# Replacements in an antibody Fv against a Prevotella helicase associated domain-containing protein

The target is a helicase associated domain-containing protein from unclassified Prevotella, possibly a single domain of it: MFSSEAMTQDEAWKKNYDEVMSFITENGRNLSKYNLEERRLYTWLKHNRKQMNQGLLKPEREVRFRELLAMAEQYKRKNQYE

The starting Fv, numbered sequentially along each chain: VH: EVQLVESGGGLVQPGGSLRLSCAASEFDISIYSMSWVRQAPGKGLEWVSVIFVLGSTDYADSVKGRFTISRDNSKNTLYLQMNSLRAEDTGVYYCARDLMGIFVYWGQGTLVTVSS VL: DIQMTQSPSSLSASVGDRVTITCQASQDVDDDLNWYQQKPGKAPKLLIFDTDTLMTGVPSRFSASGSGTDFTFTISSLQPEDIATYYCHQSQRYPLTFGQGTRLEIK

Here is the predicted structure of the unmutated complex.
């Protein structure tokens, strides 16, 4: 078929998931829309969160995405390191 | 459908204690952050507390040190232990499923009245 | 902490009117600004999240816009069932904070 050199939609989704997860864990902070180097991943994250809130995210993606969000919300907390 | 049902509200004197419960159905409470939001009679909404998926907690300054949020995953139930209650704690208490701070699902609330 | 200021506190309008409510944050909240509708005796209902994204099933007469600190909520043609109190809410950072509310009535 066409897939030997091209990424499927699921593979592309997983690649972005892995990049976002790595960014947040390695940098100890969330993505910023004000940083152009981060904008692509920020946009991907925002798009998937909207799909999840609207009930449109594939179930298997929802499970993984929820795990990513649980990790990311640590950096929204007022007293995370106190 | 996702449902959240609060209970445990009532009339209590200042300095007293009360424990609120929020029974969740149609989803697993252990995999979502959960928040309590309150509303004084005729007033606006005030976020009170959150318990995150990973177990850490946070509180509004107005209740910190007096309120404790917790959950029992085996009972699929969220709790709010309220101690040293004050008149300004009077209001309807809602539990809500919290996704990055956004509340799509809410309970119908339970009334807490703190009055001498 | 981020303070949220809504304007006006109350509003009276006729069926078919365009209604606009504003919300100002004391600090930049990015696009993490949400709008809830609450009818008497009921829990709030999320209408719009992330500044301008409508929840599934919300009528298209509802819309919102803004960025950073200044946000607007609009009902293009007021209907009788839109009588409620409306709240803006920032989800950028805990403690999460709401505007004081705008009570909307039919004239």

All structures here are predicted, and every outcome is computed from their interfaces rather than measured.

## Trial 1: light-chain D28→T and L54→E

Light-chain D28, in CDR-L1, hydrogen-bonds to target Y34, while the backbone of L54, in CDR-L2, bonds to target Q54. Predicted engagement of the target persists essentially unchanged, so the starting design remains the running best.

T28 only grazes Y34, suggesting that this bond is dispensable. E54 keeps the bond to Q54, since backbone atoms are retained when the side chain changes.

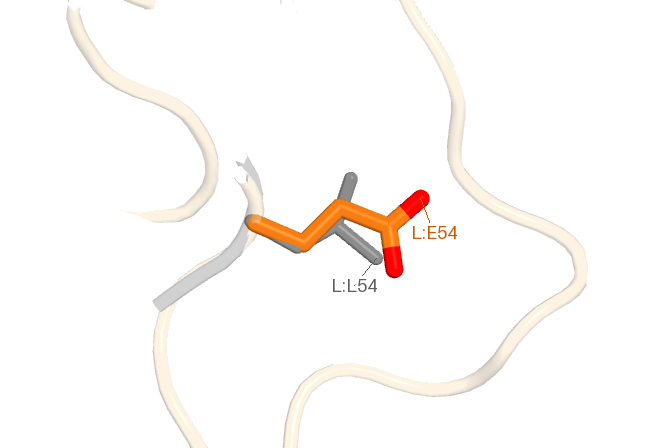
Light-chain L54→E, with no target residue near enough to draw; close-ups show old side chains in gray, new ones in orange and target residues in blue. Here and below, any dashes link polar atoms that lie close in one sampled model; the text follows the consensus of the predictions, so the two can differ.

## Trial 2: heavy-chain Y32→H

Heavy-chain Y32, in CDR-H1, lies against target R66. Set against the running best, the variant is predicted to be inferior in binding and is dropped.

The modelled pose is too uncertain to assign contacts. Histidine's smaller ring may make a poorer surface for the arginine.

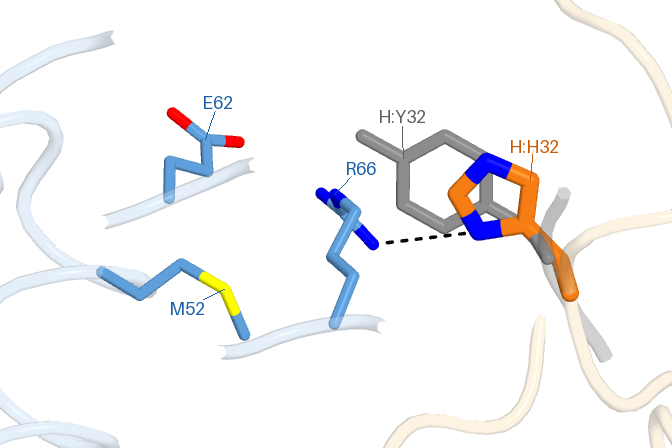
Heavy-chain Y32→H with target M52, E62 and R66.

## Trial 3: heavy-chain L99→V

Heavy-chain L99, in CDR-H3, touches target M52 and L69. In terms of predicted binding, L99→V is an improvement and becomes the running best.

V99 keeps M52 and trades L69 for R49. The shorter side chain, still hydrophobic, may let the loop settle more comfortably against the target's helices.

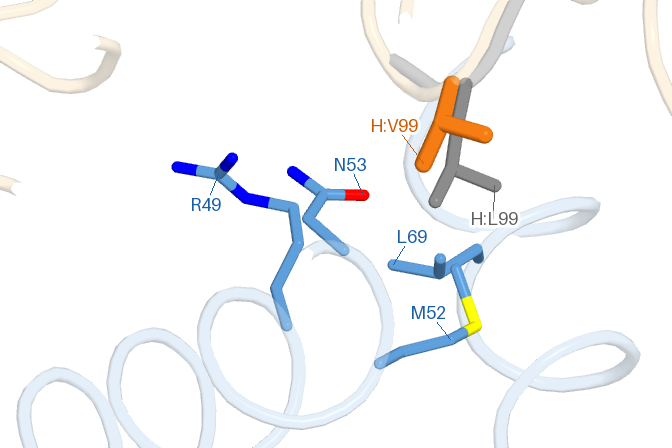
Heavy-chain L99→V with target R49, M52, N53 and L69.

## Trial 4: heavy-chain I31→D

Heavy-chain I31, in CDR-H1, rests against target R66. Introducing I31→D raises predicted affinity, and the replacement is carried forward.

D31 keeps the contact and adds a salt bridge to R66; elsewhere, light-chain D1 pairs with target K78. A short polar residue probably suits this charged neighbor better than a hydrophobic one, though this trial cannot separate gaining a charge from losing isoleucine.

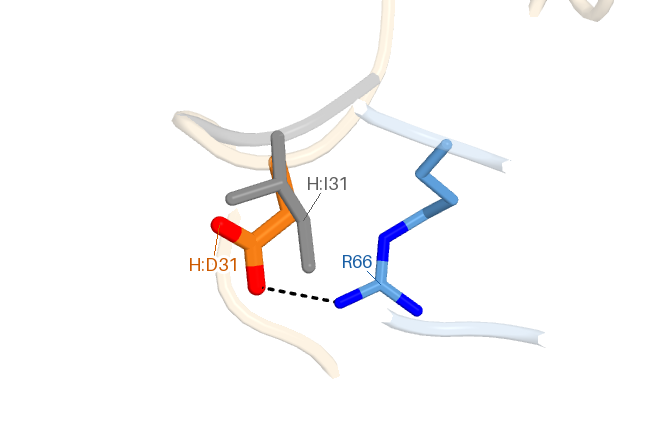
Heavy-chain I31→D with target R66.

## Trial 5: heavy-chain S33→N and light-chain S91→D

Heavy-chain S33, in CDR-H1, hydrogen-bonds to target E73. Light-chain S91, in CDR-L3, bonds through its backbone to target K76. Predicted engagement wanes sharply, and neither replacement is kept.

The complex cannot be modelled reliably. Both serines give way to larger residues, so crowding is plausible, but this trial alone cannot apportion the loss.

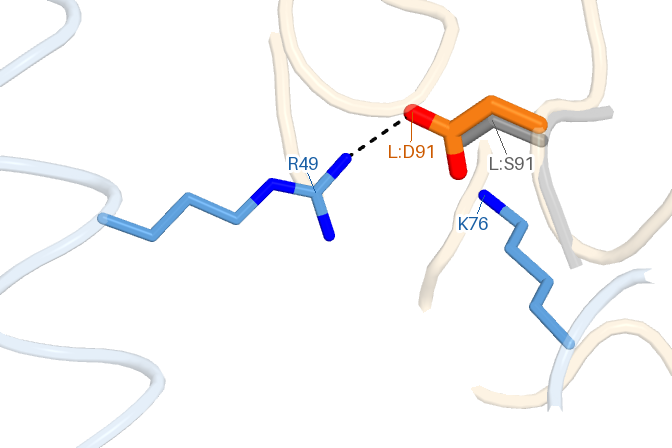
Light-chain S91→D with target R49 and K76.

## Trial 6: light-chain S91→D

Light-chain S91, with its backbone bond to target K76, is now replaced alone. Compared with the running best, predicted binding is far inferior, and the variant is rejected.

Again the pose is uncertain. S91→D is enough to cause a large loss, so the effect of heavy-chain S33→N remains unknown. An acid near target R49 and K76 looks attractive, but it may lack room or be repelled by the light chain's existing aspartates.

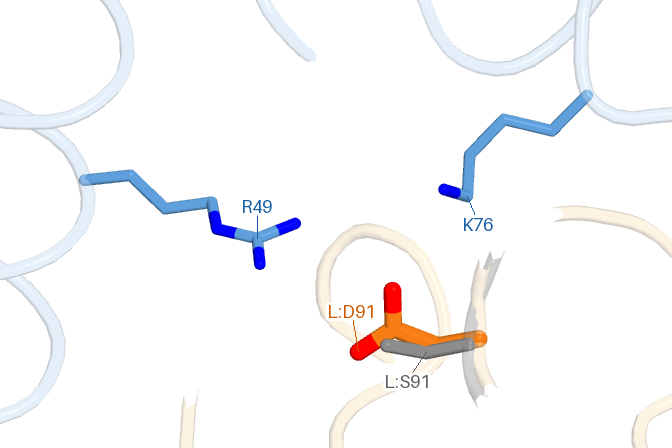
Light-chain S91→D, made alone, with target R49 and K76.

## Trial 7: light-chain F49→Y and D50→S

Light-chain F49, a framework residue, covers target K50, N53 and Q54. D50, in CDR-L2, touches target K46 and K50 and forms a salt bridge with R49. For predicted binding, the pair is a large step backward from the running best, which stands.

Y49 bonds to the K50 backbone but loses Q54, and S50 hardly reaches K46 or R49. Light-chain M55, T56 and D1 also lose contacts. Removing an acid from this basic patch is a plausible cause, although the tyrosine may contribute.

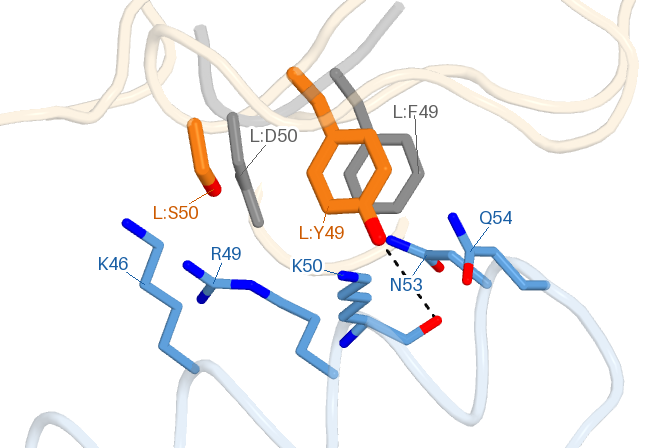
Light-chain F49→Y and D50→S with target K46, R49, K50, N53 and Q54.

## Trial 8: heavy-chain S33→T

Heavy-chain S33 offers its hydroxyl to target E73. Introducing S33→T lowers predicted affinity, so serine stays.

T33 preserves the hydrogen bond, and heavy-chain V99 gains contact with target R49. However, light-chain Y94 loses its backbone bond to target K76, and D1 its bridge to K78. The added methyl group may shift how the Fv sits.

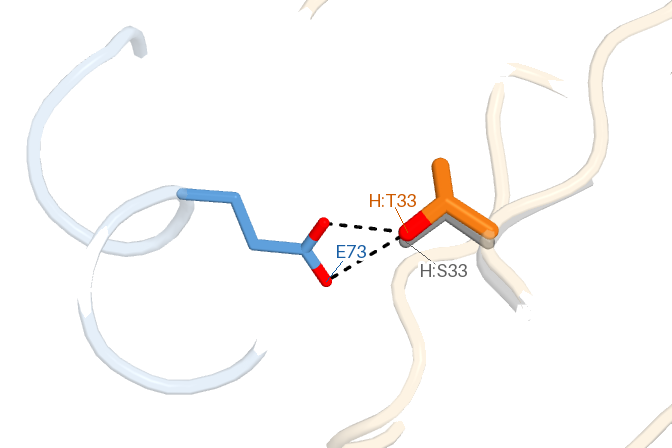
Heavy-chain S33→T with target E73.

## Trial 9: heavy-chain D31→E and L54→F

Heavy-chain D31 forms a salt bridge with target R66, and L54, in CDR-H2, touches target A70. Predicted engagement wanes, and the running best is retained.

E31 keeps the bridge, while F54 reaches target Q74 as well as A70. These contacts do not explain the loss, and neither enlarged side chain can be singled out.

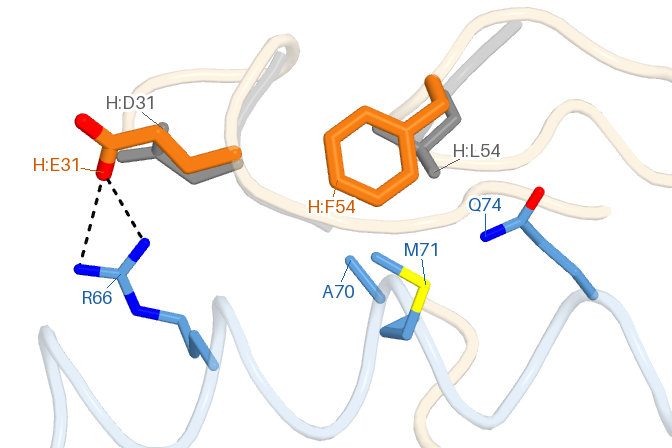
Heavy-chain L54→F and D31→E with target R66, A70, M71 and Q74.

## Trial 10: heavy-chain I102→V and light-chain T53→A

Heavy-chain I102, in CDR-H3, just brushes target R49 and N53. Light-chain T53, in CDR-L2, touches and hydrogen-bonds to target K50. The variant's predicted binding is inferior to that of the running best, and it is discarded.

V102 remains marginal, and A53 touches K50 without a hydrogen bond. Heavy-chain V99 gains a backbone bond to R49, but heavy-chain V104 loses N53 and light-chain D50 loses K50. A looser hold on K50 may be responsible, though neither replacement is tested alone.

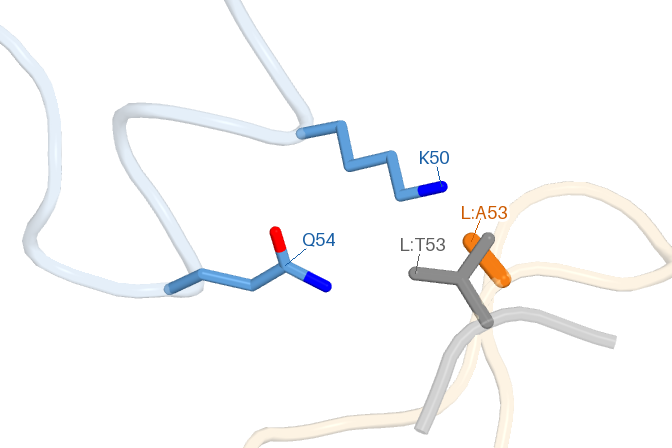
Light-chain T53→A with target K50 and Q54.

## Trial 11: heavy-chain D31→S

Heavy-chain D31 lies against target R66 and pairs with its charge. In predicted binding, D31→S is neither a clear gain nor a clear loss, and the running best keeps D31.

S31 scarcely meets R66, while heavy-chain S56 gains a hydrogen bond to target Q74. The salt bridge therefore seems optional. Either the new bond compensates, or the earlier gain came mostly from exchanging isoleucine for a small polar residue.

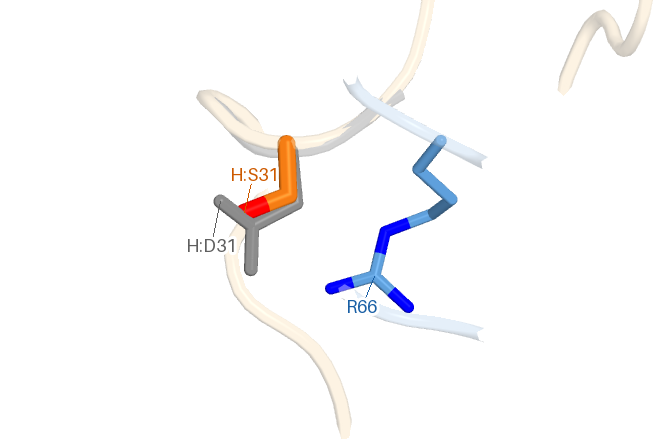
Heavy-chain D31→S with target R66.

## Trial 12: heavy-chain V53→Y

Heavy-chain V53, in CDR-H2, sits against target A70, and its backbone hydrogen-bonds to target E73. Introducing V53→Y greatly lowers predicted affinity, and valine is retained.

Y53 still touches A70 but loses the E73 bond. Light-chain D50 gains a bridge to target K50, while heavy-chain D61 and light-chain P95 lose target K78. The bulky ring probably pushes the loop off the helix.

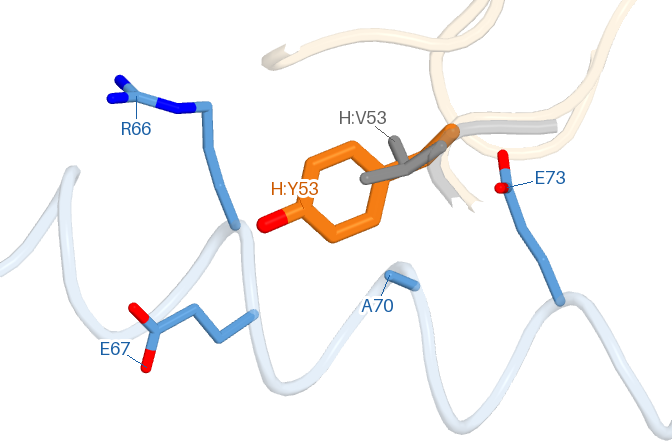
Heavy-chain V53→Y with target R66, E67, A70 and E73.

## Trial 13: heavy-chain V53→E

The same heavy-chain valine, touching target A70 and bonded to E73, now becomes an acid. Predicted engagement falls steeply, leaving the running best in place.

No dependable pose emerges. Glutamate likely matches the nonpolar A70 poorly and may repel E73.

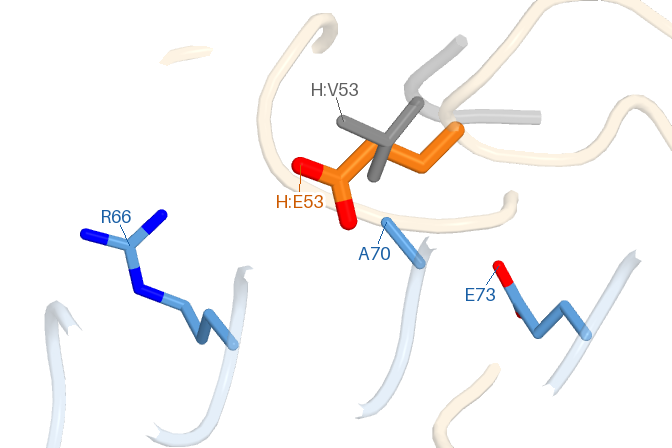
Heavy-chain V53→E with target R66, A70 and E73.

## Trial 14: heavy-chain F52→L and M100→F

Heavy-chain F52, in CDR-H2, contacts target E73 and R77. M100, in CDR-H3, nestles among target R49, L69, A72, E73 and K76. Set against the running best, the variant is predicted to bind better, and both replacements are carried forward.

L52 keeps only E73, while F100 has the same partners as methionine. Heavy-chain S56 loses its bond to R77, and the bridges from heavy-chain D61 to K78 and light-chain D50 to R49 disappear. The rigid ring may fill its pocket well enough to offset these losses, but the credit cannot be divided between the replacements.

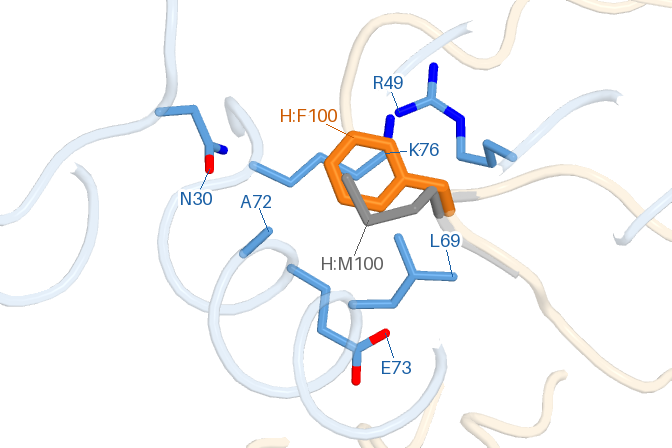
Heavy-chain M100→F with target N30, R49, L69, A72, E73 and K76.

## Trial 15: heavy-chain V53→P

Heavy-chain V53 still contacts target A70 and bonds through its backbone to E73. In terms of predicted binding, V53→P is a step backward and is not adopted.

P53 keeps A70, but proline has no backbone NH to donate, and the E73 bond vanishes. Light-chain D50 regains its R49 bridge, while heavy-chain Y32 loses target M52 and light-chain D30 no longer lies against target K33. Together, the variants at this position suggest a need for both a compact nonpolar side chain and the backbone bond.

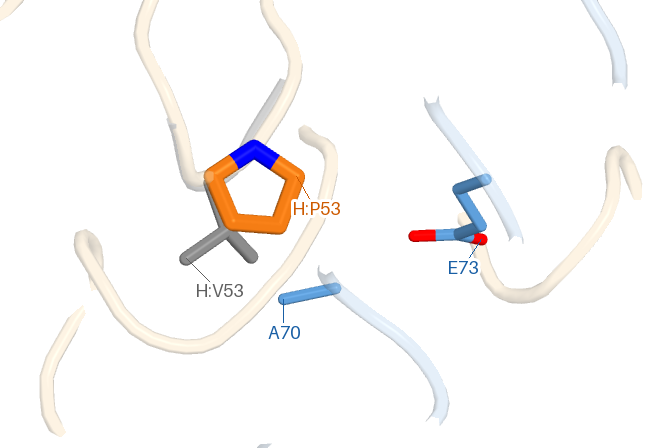
Heavy-chain V53→P with target A70 and E73.

## Trial 16: heavy-chain V104→L

Heavy-chain V104, in CDR-H3, touches target N53. Introducing V104→L keeps predicted affinity about the same, and the running best is unchanged.

L104 also touches N53. Heavy-chain V99 gains contact with target R49, while Y32 loses target M52 and E62. The site appears to tolerate a slightly larger aliphatic residue.

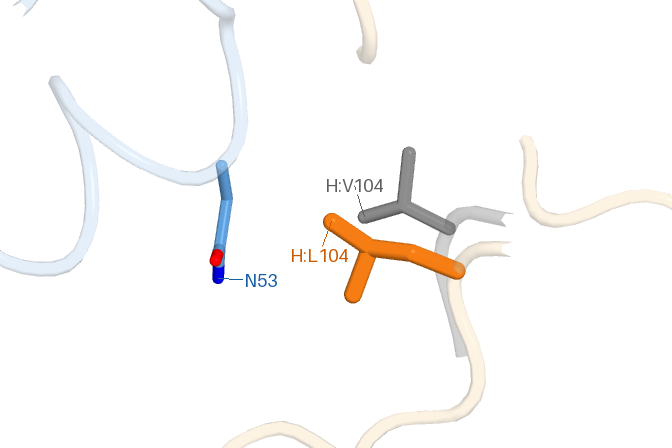
Heavy-chain V104→L with target N53.

## The overall best design

The best design comes from trial 14 and carries heavy-chain I31→D, F52→L, L99→V and M100→F, with the light chain unaltered. It is predicted to bind far better than the starting Fv, with moderate confidence in the modelled interface.

Its sequence is: VH: EVQLVESGGGLVQPGGSLRLSCAASEFDISDYSMSWVRQAPGKGLEWVSVILVLGSTDYADSVKGRFTISRDNSKNTLYLQMNSLRAEDTGVYYCARDVFGIFVYWGQGTLVTVSS VL: DIQMTQSPSSLSASVGDRVTITCQASQDVDDDLNWYQQKPGKAPKLLIFDTDTLMTGVPSRFSASGSGTDFTFTISSLQPEDIATYYCHQSQRYPLTFGQGTRLEIK

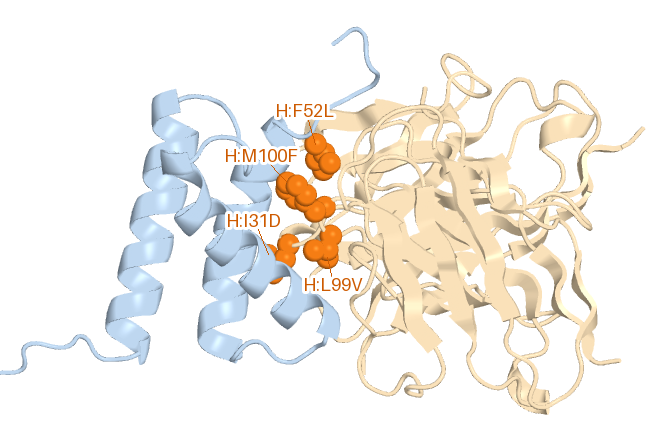
The whole final complex, with the target in pale blue, the binder in pale orange and side chains that differ from the start as orange spheres.

## What this target wants from a binder

On the heavy chain, the predictions favor well-fitted hydrophobic residues: V99 against target M52, and F100, adopted together with L52, among target R49, L69, A72, E73 and K76. Target E73 is best met by the hydroxyl of heavy-chain S33 and the backbone of V53, whose compact side chain faces A70. Beside target R66, they favor aromatic Y32 and a small polar residue, aspartate or serine, at position 31.

On the light chain, the favored design presents the acids D30, D31, D32 and D50 to target K33, K46 and K50. It keeps F49 and the hydroxyl of T53 at K50, although the evidence for F49, D50 and T53 comes from paired replacements. S91 should stay, with its backbone bonded to target K76. Light-chain positions 28 and 54 and heavy-chain position 104 appear more forgiving.

The predictions argue against tyrosine, glutamate or proline at heavy-chain 53, histidine at 32, threonine at 33, and aspartate at light-chain 91. A nearby positive charge on the target is not reason enough to add an acid: the side chain must also suit the space and its neighbors.